# Minibinder against a BrnT family toxin: substitution log

The target is a bacterial BrnT family toxin, the toxin half of a toxin–antitoxin pair; the chain used here may be only one domain of it. The binder is a 91-residue minibinder. Every structure and every outcome on this page was computed, and none has been tested at the bench.

Target sequence: MLFEWDENKNRINKAKHKVDFVTAATVFDDPHSVSRVENVDYSEERWQTIGYAENTLLLLVVHTYRVDDEMVVRIISARKAVGQERKQYENGSF

Starting design: SEEERRRRREERFRRMFAKMRKLMRRKLREVSDDDSEDARMMARLLREAEELIEAARREGNYAGYASRIVNAARRFLALYRRILRARAARQ

Backbone model:
């Protein structure tokens, strides 16, 4: 699994949310993470994934998927999960 | 129209999941001589993903199965990376 992002968006996200995209990528190693596709008016599907980064910080990550020679995640934004999102993680579903 | 948007979304998922299935099959072949529980779980996860993709095709509803399909693939790839790390540690 490979990760990519816009570096300007990474800097803005770190300033705004105190989360960089390197940390956000570790959410995808959480076997209990939950994902759903957003309702879409975009040219490609956006996903929301709730999971623990580095076993310590529960995040909501907005991203896309594509498949080439590898499964590729493009990270768009990431922030700390709020109470409702924590419940969704604990229930295993959105 | 909404119908056209829905049809285009379904086609994007179909293409993505076809590529994902091919990727998973290739990765499983790379570890086909591995007798570990991780390799056996990879085979189970591939079968689960294929069953979900077929159900999506049959029902014309890839979007409804997408999260489950992707979750199986993510778990599969995590086990694949674990096997590779274990092989590297033995060298």
């Amino acid at each position: 699994m490979l990760f990519e992002w816009d570096e300007n968006k990474n800097r803005i996200n770190k300033a705004k949310h105190k989360v960089d995209f390197v940390t956000a990528a570790t959410v995808f190693d959480d076997p209990h993470s939950v994902s759903r596709v957003e309702n879409v008016d975009y040219s490609e599907e956006r996903w929301q994934t709730i999971g623990y980064a580095e076993n310590t910080l529960l995040l909501l990550v907005v991203h896309t998927y594509r498949v080439d020679d590898e499964m590729v995640v493009r990270i768009i934004s990431a922030r700390k999960a709020v109470g409702q999102e924590r419940k969704q993680y604990e229930n295993g579903s959105f | 129209s909404e119908e056209e948007r829905r049809r285009r979304r379904e086609e994007r998922f179909r293409r993505m999941f076809a590529k994902m299935r091919k990727l998973m099959r290739r990765k499983l072949r790379e570890v086909s001589d591995d007798d570990s529980e991780d390799a056996r779980m990879m085979a189970r996860l591939l079968r689960e993903a294929e069953e979900l993709i077929e159900a999506a095709r049959r029902e014309g509803n890839y979007a409804g199965y997408a999260s489950r399909i992707v979750n199986a693939a993510r778990r599969f790839l995590a086990l694949y990376r674990r096997i590779l790390r274990a092989r590297a540690a033995r060298q």

## The site

The binder met the target with two helices, the first and the third. On the target, the surface combined β-strand residues (Val34 to Val37, Trp47, Tyr65, Val67, Met71) with loops carrying acidic residues (Glu45, Asp69, Glu70) and with Phe28 and Asp29 from a helix.

In the starting model, helix 1 of the binder placed Met16, Lys19, Met20 and Leu23 along the target's Tyr65, Val67 and Met71. Around them, Arg12 formed a salt bridge with Glu45, Lys27 formed one with Glu70, and Arg26 hydrogen-bonded to the backbone of Asp69. From helix 3, Ala66 and Val70 covered the target's Trp47, Ser67 hydrogen-bonded to the backbone of Ser35, Arg74 reached Met1, Phe28 and Ser33, and Arg81 paired with Asp29.

Each step below was built on the best design so far, called the reference. The starting design was the first reference.

## Step 1: arginine 5 to tyrosine, arginine 12 to histidine

Introducing arginine 5 to tyrosine and arginine 12 to histidine was predicted to lower binding to the target, so the reference stayed. Arg5 had only grazed the target's Asp41, while Tyr5 hydrogen-bonded to the backbone of Val40. At position 12, the salt bridge with the target's Glu45 became a hydrogen bond from His12. Histidine is mostly uncharged at neutral pH, so a weaker attraction to Glu45 may have contributed, though the two substitutions were not separated.

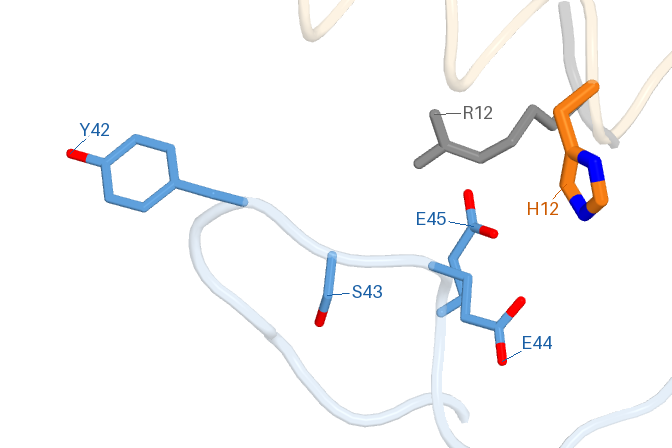
Close-up of arginine 12 to histidine, with the old side chain in gray, the new one in orange and the target's Tyr42, Ser43, Glu44 and Glu45 in blue. These views use one predicted model apiece and draw its polar contacts as dashes; the discussion ignores those that don't recur across predictions.

## Step 2: lysine 19 to arginine, alanine 73 to leucine

The variant with lysine 19 to arginine and alanine 73 to leucine was built from the reference. Toward the target, it was the weaker binder by prediction, and it was not carried forward. Arg19 kept its predecessor's contact with the target's Val67 and added a hydrogen bond to that residue's backbone. Leu73 settled against Met71, which Ala73 had hardly reached, but the binder's Met20 lost its own contact there. The bulkier leucine may have displaced Met20, making the new contact a poor exchange.

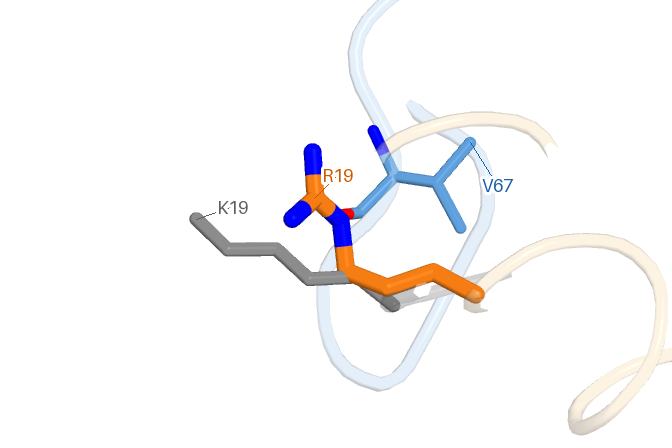
Close-up of lysine 19 to arginine beside the target's Val67.

## Step 3: leucine 23 to phenylalanine, arginine 26 to histidine

The entry for leucine 23 to phenylalanine with arginine 26 to histidine gave a strongly unfavorable predicted effect on binding. The reference was kept. Phe23 still covered the target's Glu70 and Met71, as Leu23 had. His26, however, kept no lasting contact, whereas Arg26 had hydrogen-bonded to the backbone of Asp69. Losing that polar anchor is a plausible cause, but this pair alone could not assign the blame.

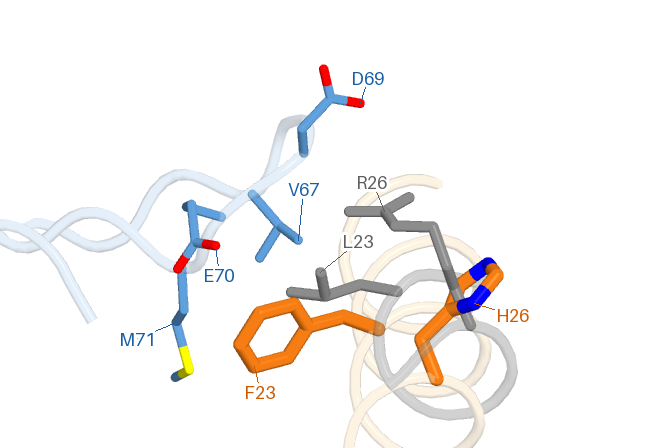
Close-up of leucine 23 to phenylalanine and arginine 26 to histidine, with the target's Val67, Asp69, Glu70 and Met71.

## Step 4: lysine 19 to alanine, alanine 66 to threonine

Note: lysine 19 to alanine together with alanine 66 to threonine was expected to weaken the complex with the target, and the reference did not change. Both new side chains held the old partners: Ala19 still met the target's Val67, and Thr66 still met Trp47. The binder's Arg74 even gained a contact with Ser33. The contacts therefore do not explain the predicted loss.

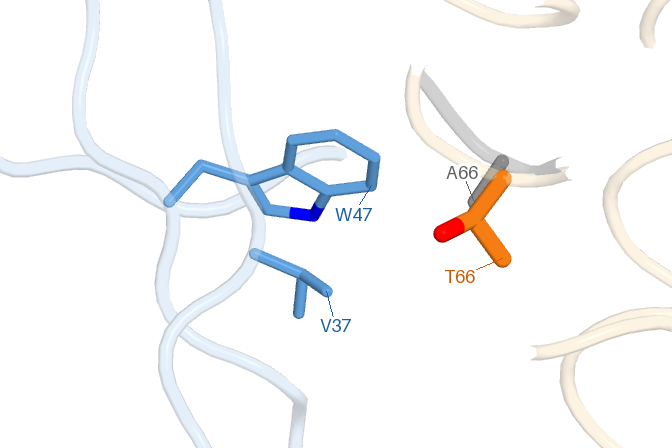
Close-up of alanine 66 to threonine, with the target's Val37 and Trp47.

## Step 5: leucine 23 to lysine

In the leucine 23 to lysine variant, recognition of the target was predicted to be far poorer than in the reference, which stayed in place. Leu23 had rested on the target's Glu70 and Met71. Lys23 reached Val67, Asp69 and Glu70 and hydrogen-bonded to the backbone of Asp68 and Asp69, but it gave up Met71, and the neighboring Arg26 lost its hydrogen bond to Asp69. Putting a charge where a greasy side chain had covered Met71 probably cost more than the new polar contacts returned.

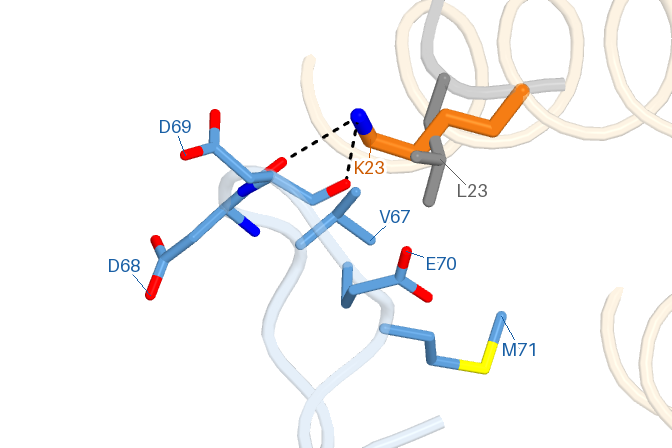
Close-up of leucine 23 to lysine, with the target's Val67, Asp68, Asp69, Glu70 and Met71.

## Step 6: methionine 16 to isoleucine, methionine 20 to leucine

Flagging methionine 16 to isoleucine with methionine 20 to leucine: probably looser than the reference, according to the model, and not adopted. Leu20 matched Met20, touching the target's Val67 and Met71. Position 16 changed partner, since Met16 had lain on Tyr65 and Ile16 met Val67 instead. The uncovered Tyr65 may be part of the reason, although the two substitutions were tried only together.

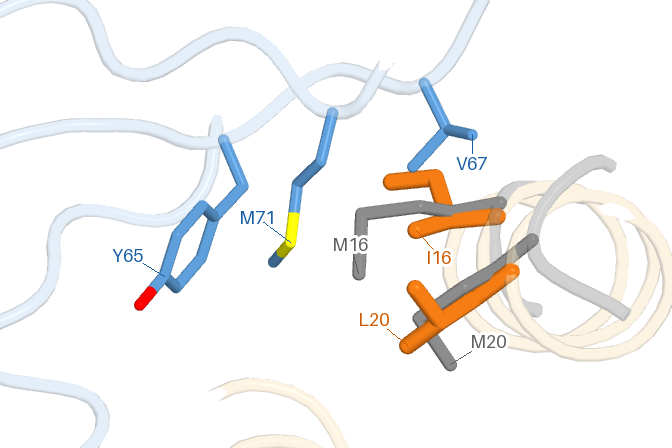
Close-up of methionine 16 to isoleucine and methionine 20 to leucine, with the target's Tyr65, Val67 and Met71.

## Step 7: lysine 19 to glutamate

Introducing lysine 19 to glutamate was predicted to leave binding to the target about the same, and the reference was retained. Glu19 touched the target's Val67 just as Lys19 had. Elsewhere, the binder's Asn71 gained a hydrogen bond to the backbone of Ser35, and Arg74 gained contacts with Ser33 and Val34. Since reversing the charge had so little predicted effect, a positive charge does not seem to be needed at this position.

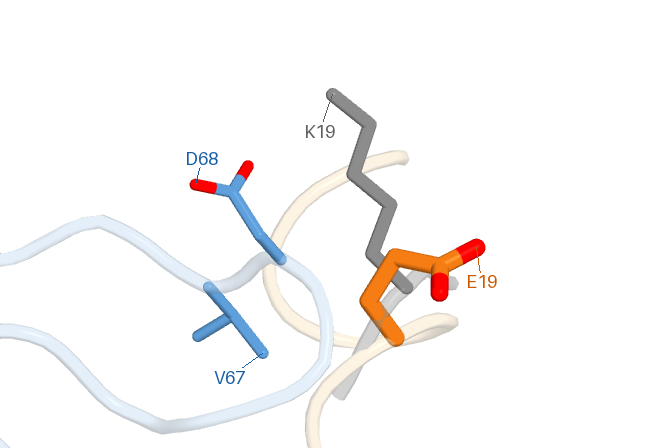
Close-up of lysine 19 to glutamate, with the target's Val67 and Asp68.

## Step 8: alanine 66 to aspartate

The alanine 66 to aspartate variant was built from the reference. Toward the target, it was predicted to be neither clearly stronger nor clearly weaker, and the reference remained. Asp66 kept the contact with the target's Trp47 and added one with Val37. The binder's Arg74 gained Ser33, while Arg9 let go of Glu45. These small gains and losses may simply have offset one another.

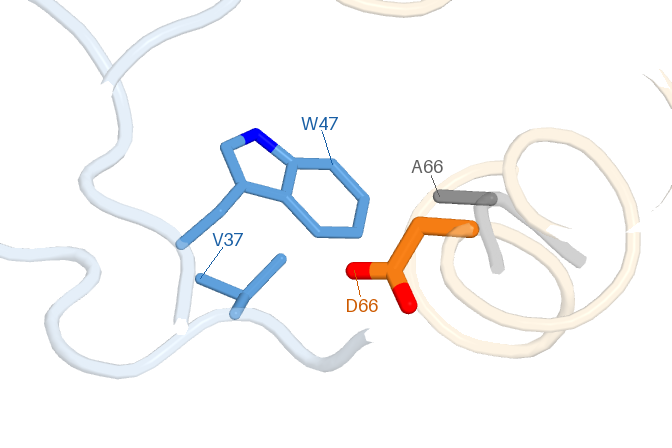
Close-up of alanine 66 to aspartate, with the target's Val37 and Trp47.

## Step 9: leucine 23 to valine, valine 70 to threonine

The entry for leucine 23 to valine with valine 70 to threonine gave a roughly null predicted effect on binding, so the reference stood. The smaller Val23 kept the target's Glu70 but lost Met71. Thr70 continued to cover Trp47 and Tyr65. The binder's Arg26 also gained a salt bridge with Glu70, which may have compensated for the smaller side chain at position 23.

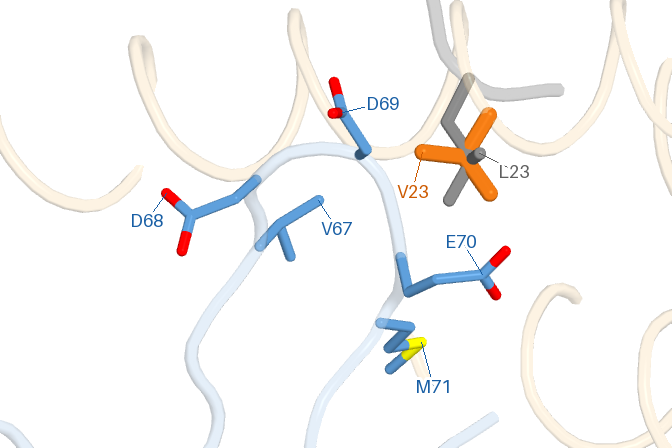
Close-up of leucine 23 to valine, with the target's Val67, Asp68, Asp69, Glu70 and Met71.

## Step 10: methionine 16 to arginine, asparagine 71 to threonine

Note: methionine 16 to arginine with asparagine 71 to threonine was expected to strengthen the complex with the target by a large margin, and this design became the new reference. Arg16 kept Met16's contact with the target's Tyr65 and added a salt bridge with Glu45. Thr71 hydrogen-bonded to the backbone of Ser35, which Asn71 had scarcely touched. The binder's Arg12 and Arg75 also gained hydrogen bonds, to the backbones of Ser43 and His32. A positive charge facing Glu45 is a likely contributor, but the two substitutions arrived together and cannot be ranked.

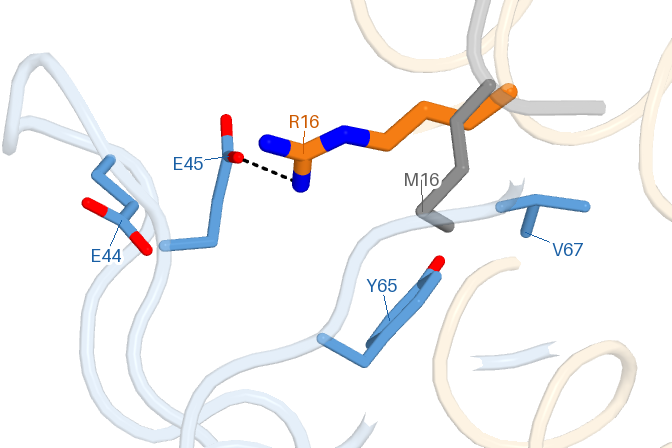
Close-up of methionine 16 to arginine, with the target's Glu44, Glu45, Tyr65 and Val67.

## Step 11: phenylalanine 13 to tyrosine

In the phenylalanine 13 to tyrosine variant, recognition of the target was predicted to be about equal to that of the reference, which did not change. Phe13 had rested on the target's Val40 and Glu45. Tyr13 stayed on Glu45 and added a hydrogen bond to it, but left Val40, and the binder's Arg12 lost its hydrogen bond to the backbone of Ser43. The added polar contact was probably balanced by these losses.

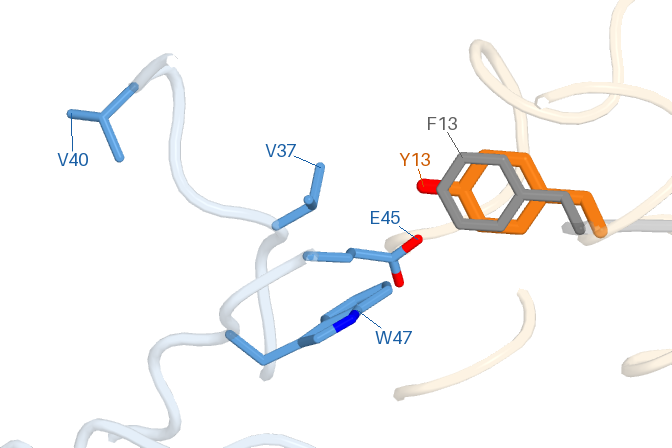
Close-up of phenylalanine 13 to tyrosine, with the target's Val37, Val40, Glu45 and Trp47.

## Step 12: serine 67 to threonine

Flagging serine 67 to threonine: probably looser than the reference, by prediction, and set aside. In the current reference, Ser67 hydrogen-bonded to the backbone of the target's Val37. Thr67 kept that bond and also touched Arg36. The visible cost lay elsewhere, as the binder's Arg75 lost its contact with His32 and its hydrogen bond to that residue's backbone. That loss may account for the result.

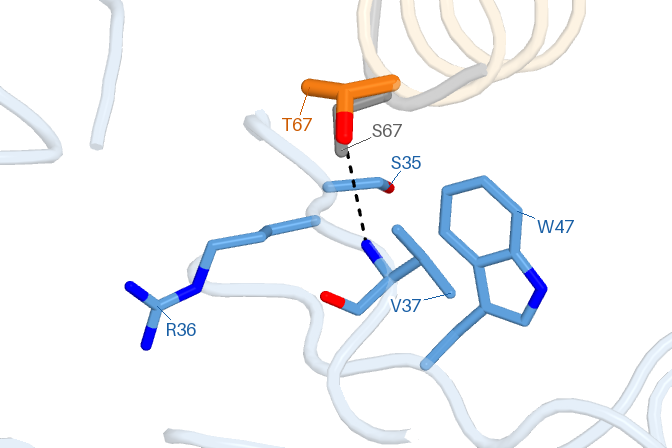
Close-up of serine 67 to threonine, with the target's Ser35, Arg36, Val37 and Trp47.

## Step 13: serine 67 to glutamate, alanine 78 to leucine

Introducing serine 67 to glutamate and alanine 78 to leucine was predicted to lower binding to the target, and the reference was kept. Glu67 held the hydrogen bond to the backbone of the target's Val37 and reached Arg36 and Trp47. Leu78 met Asp29 and Pro31, as Ala78 had. Around them, the binder's Thr71 lost its hydrogen bond to the backbone of Ser35, and Arg75 lost Pro31. The larger side chains may have disturbed these neighbors, but which one did so is unclear.

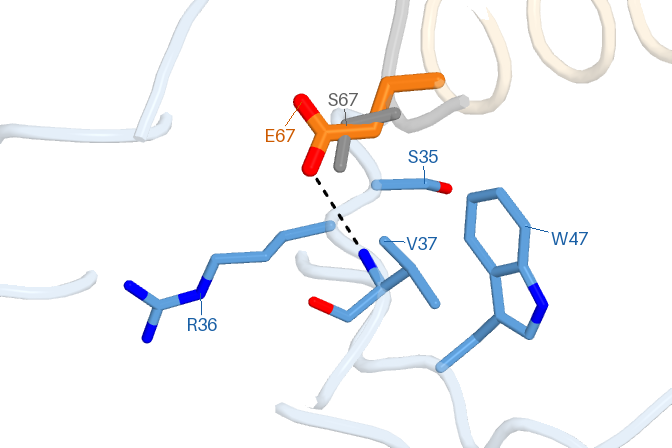
Close-up of serine 67 to glutamate, with the target's Ser35, Arg36, Val37 and Trp47.

## Step 14: arginine 82 to threonine

The arginine 82 to threonine variant was built from the reference. Toward the target, it was predicted to be the weaker binder, and it was dropped. Arg82 had made only a marginal contact with the target's Pro31, and Thr82 made no lasting one. So small a change at the interface does not explain the predicted drop.

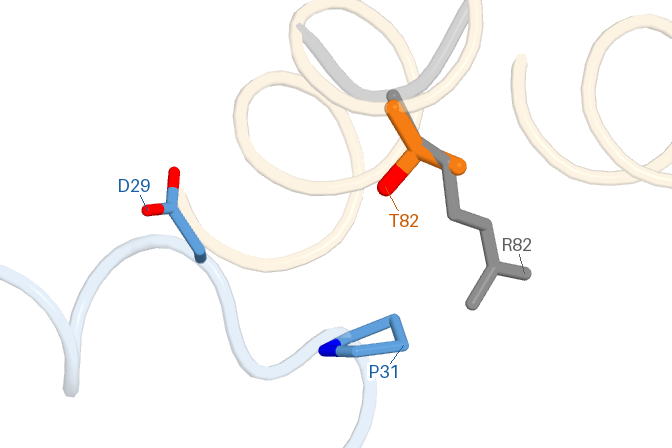
Close-up of arginine 82 to threonine, with the target's Asp29 and Pro31.

## Step 15: arginine 74 to phenylalanine

The entry for arginine 74 to phenylalanine gave a favorable predicted effect on binding, and the variant became the new reference. Arg74 had touched the target's Phe28, Thr49 and Met71 and hydrogen-bonded to Ser33 and Ser35. Phe74 gave up those hydrogen bonds and lay against Met1, Phe28, His63, Tyr65 and Met71. The binder's Arg75 also lost its contacts with His32. An aromatic side chain probably suits this largely hydrophobic and aromatic patch better than a charged one.

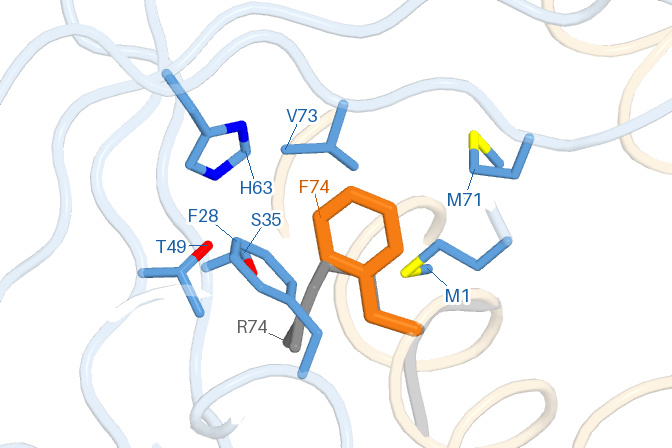
Close-up of arginine 74 to phenylalanine, with the target's Met1, Phe28, Ser35, Thr49, His63, Met71 and Val73.

## Step 16: leucine 23 to phenylalanine

Note: leucine 23 to phenylalanine, now on its own, was expected to leave the complex with the target about unchanged, and the reference stayed. Phe23 kept Leu23's contacts with the target's Val67, Glu70 and Met71 and added Asp69, while the binder's Lys19 gained a salt bridge with Asp68. Either hydrophobic side chain seems able to cover this spot. The result also hints that the large loss in step 3 came mainly from histidine 26, though the background had changed since then.

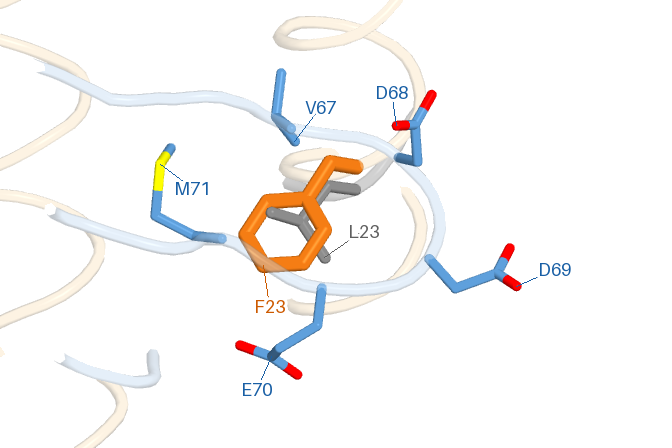
Close-up of leucine 23 to phenylalanine, with the target's Val67, Asp68, Asp69, Glu70 and Met71.

## Step 17: lysine 27 to asparagine, arginine 81 to lysine

In the variant with lysine 27 to asparagine and arginine 81 to lysine, recognition of the target was predicted to be about equal to that of the reference, which was retained. Asn27 lost the salt bridge with the target's Glu70. Lys81 preserved both the salt bridge with Asp29 and the hydrogen bond to the backbone of Phe28, giving up only Met1. Keeping the positive charge at position 81 may have helped. The binder's Arg9 and Arg12 also lost contacts around Asp41 to Ser43, and the contacts do not show why this cost so little.

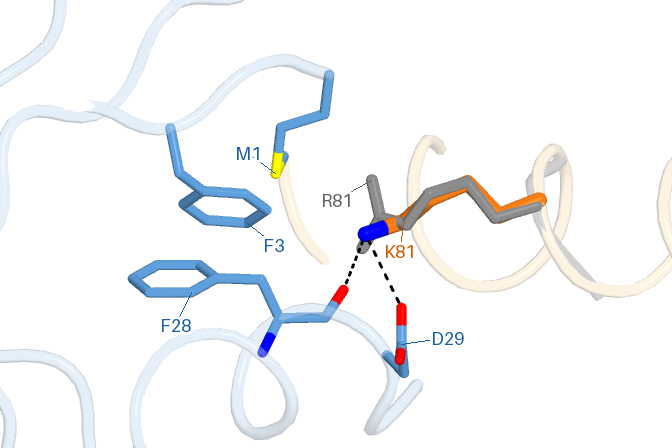
Close-up of arginine 81 to lysine, with the target's Met1, Phe3, Phe28 and Asp29.

## Step 18: serine 67 to aspartate

Flagging serine 67 to aspartate: probably indistinguishable from the reference, by prediction, so it was not carried forward. Asp67 kept the hydrogen bond to the backbone of the target's Val37 and gained contact with Arg36. The binder's Arg75 picked up His32, while Arg9 lost its salt bridge with Asp41 and Phe13 lost Val40. The gains near position 67 may have offset the losses on helix 1.

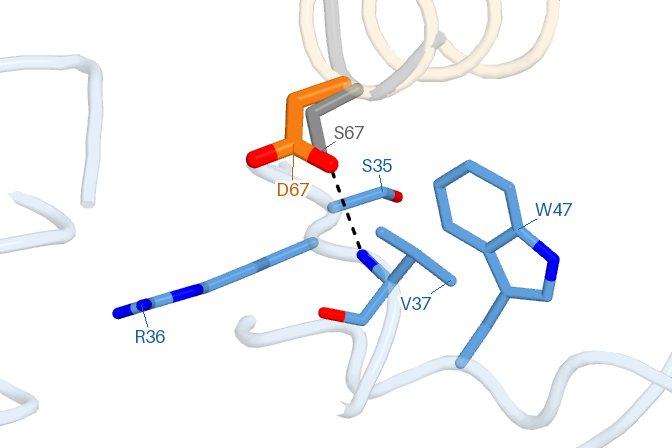
Close-up of serine 67 to aspartate, with the target's Ser35, Arg36, Val37 and Trp47.

## The final design

The best design overall was the reference set at step 15. It carried methionine 16 to arginine, asparagine 71 to threonine and arginine 74 to phenylalanine, and was predicted to bind far better than the starting design.

Final design: SEEERRRRREERFRRRFAKMRKLMRRKLREVSDDDSEDARMMARLLREAEELIEAARREGNYAGYASRIVTAAFRFLALYRRILRARAARQ

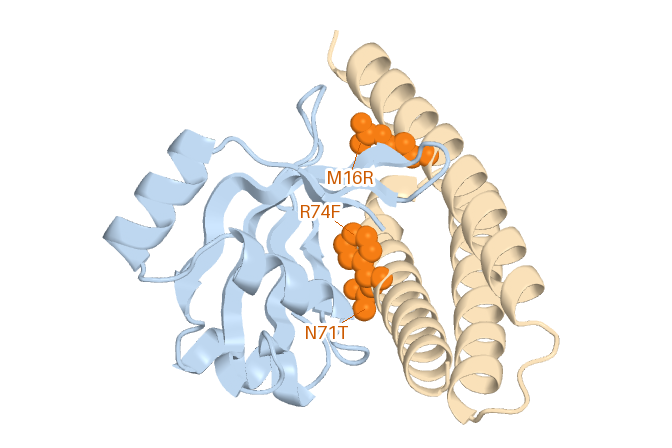
The whole final complex, with the target in pale blue, the binder in pale orange and the side chains that differ from the start as orange spheres.

## What this target wants from a binder

The predictions favor a hydrophobic center with positive charges around it. On helix 3, position 74 did best with an aromatic side chain against the target's Met1, Phe28, His63, Tyr65 and Met71. On helix 1, position 23 wants a hydrophobic residue: leucine and phenylalanine were about equal in the later background, valine was tolerated alongside a second substitution, and lysine was strongly disfavored.

Near the target's Glu45, arginine at positions 12 and 16 looks favorable, though the evidence for each comes from paired substitutions. The same caution applies to threonine 71 and its hydrogen bond to the backbone of Ser35. Arginine 26, which bonds to the backbone of Asp69, is worth keeping, because both large predicted losses included the loss of that bond. Position 81 should stay positive to face Asp29, and arginine 82 is best left alone even though its contacts do not show why.

Other positions are more permissive. Position 67 accepted serine or aspartate but not threonine, and glutamate fell short when paired with leucine 78. Position 19 tolerated glutamate, while arginine and alanine there appeared only in weaker pairs. The main things to avoid are a charge at position 23, the loss of arginine 26, and added bulk that costs neighboring side chains their contacts.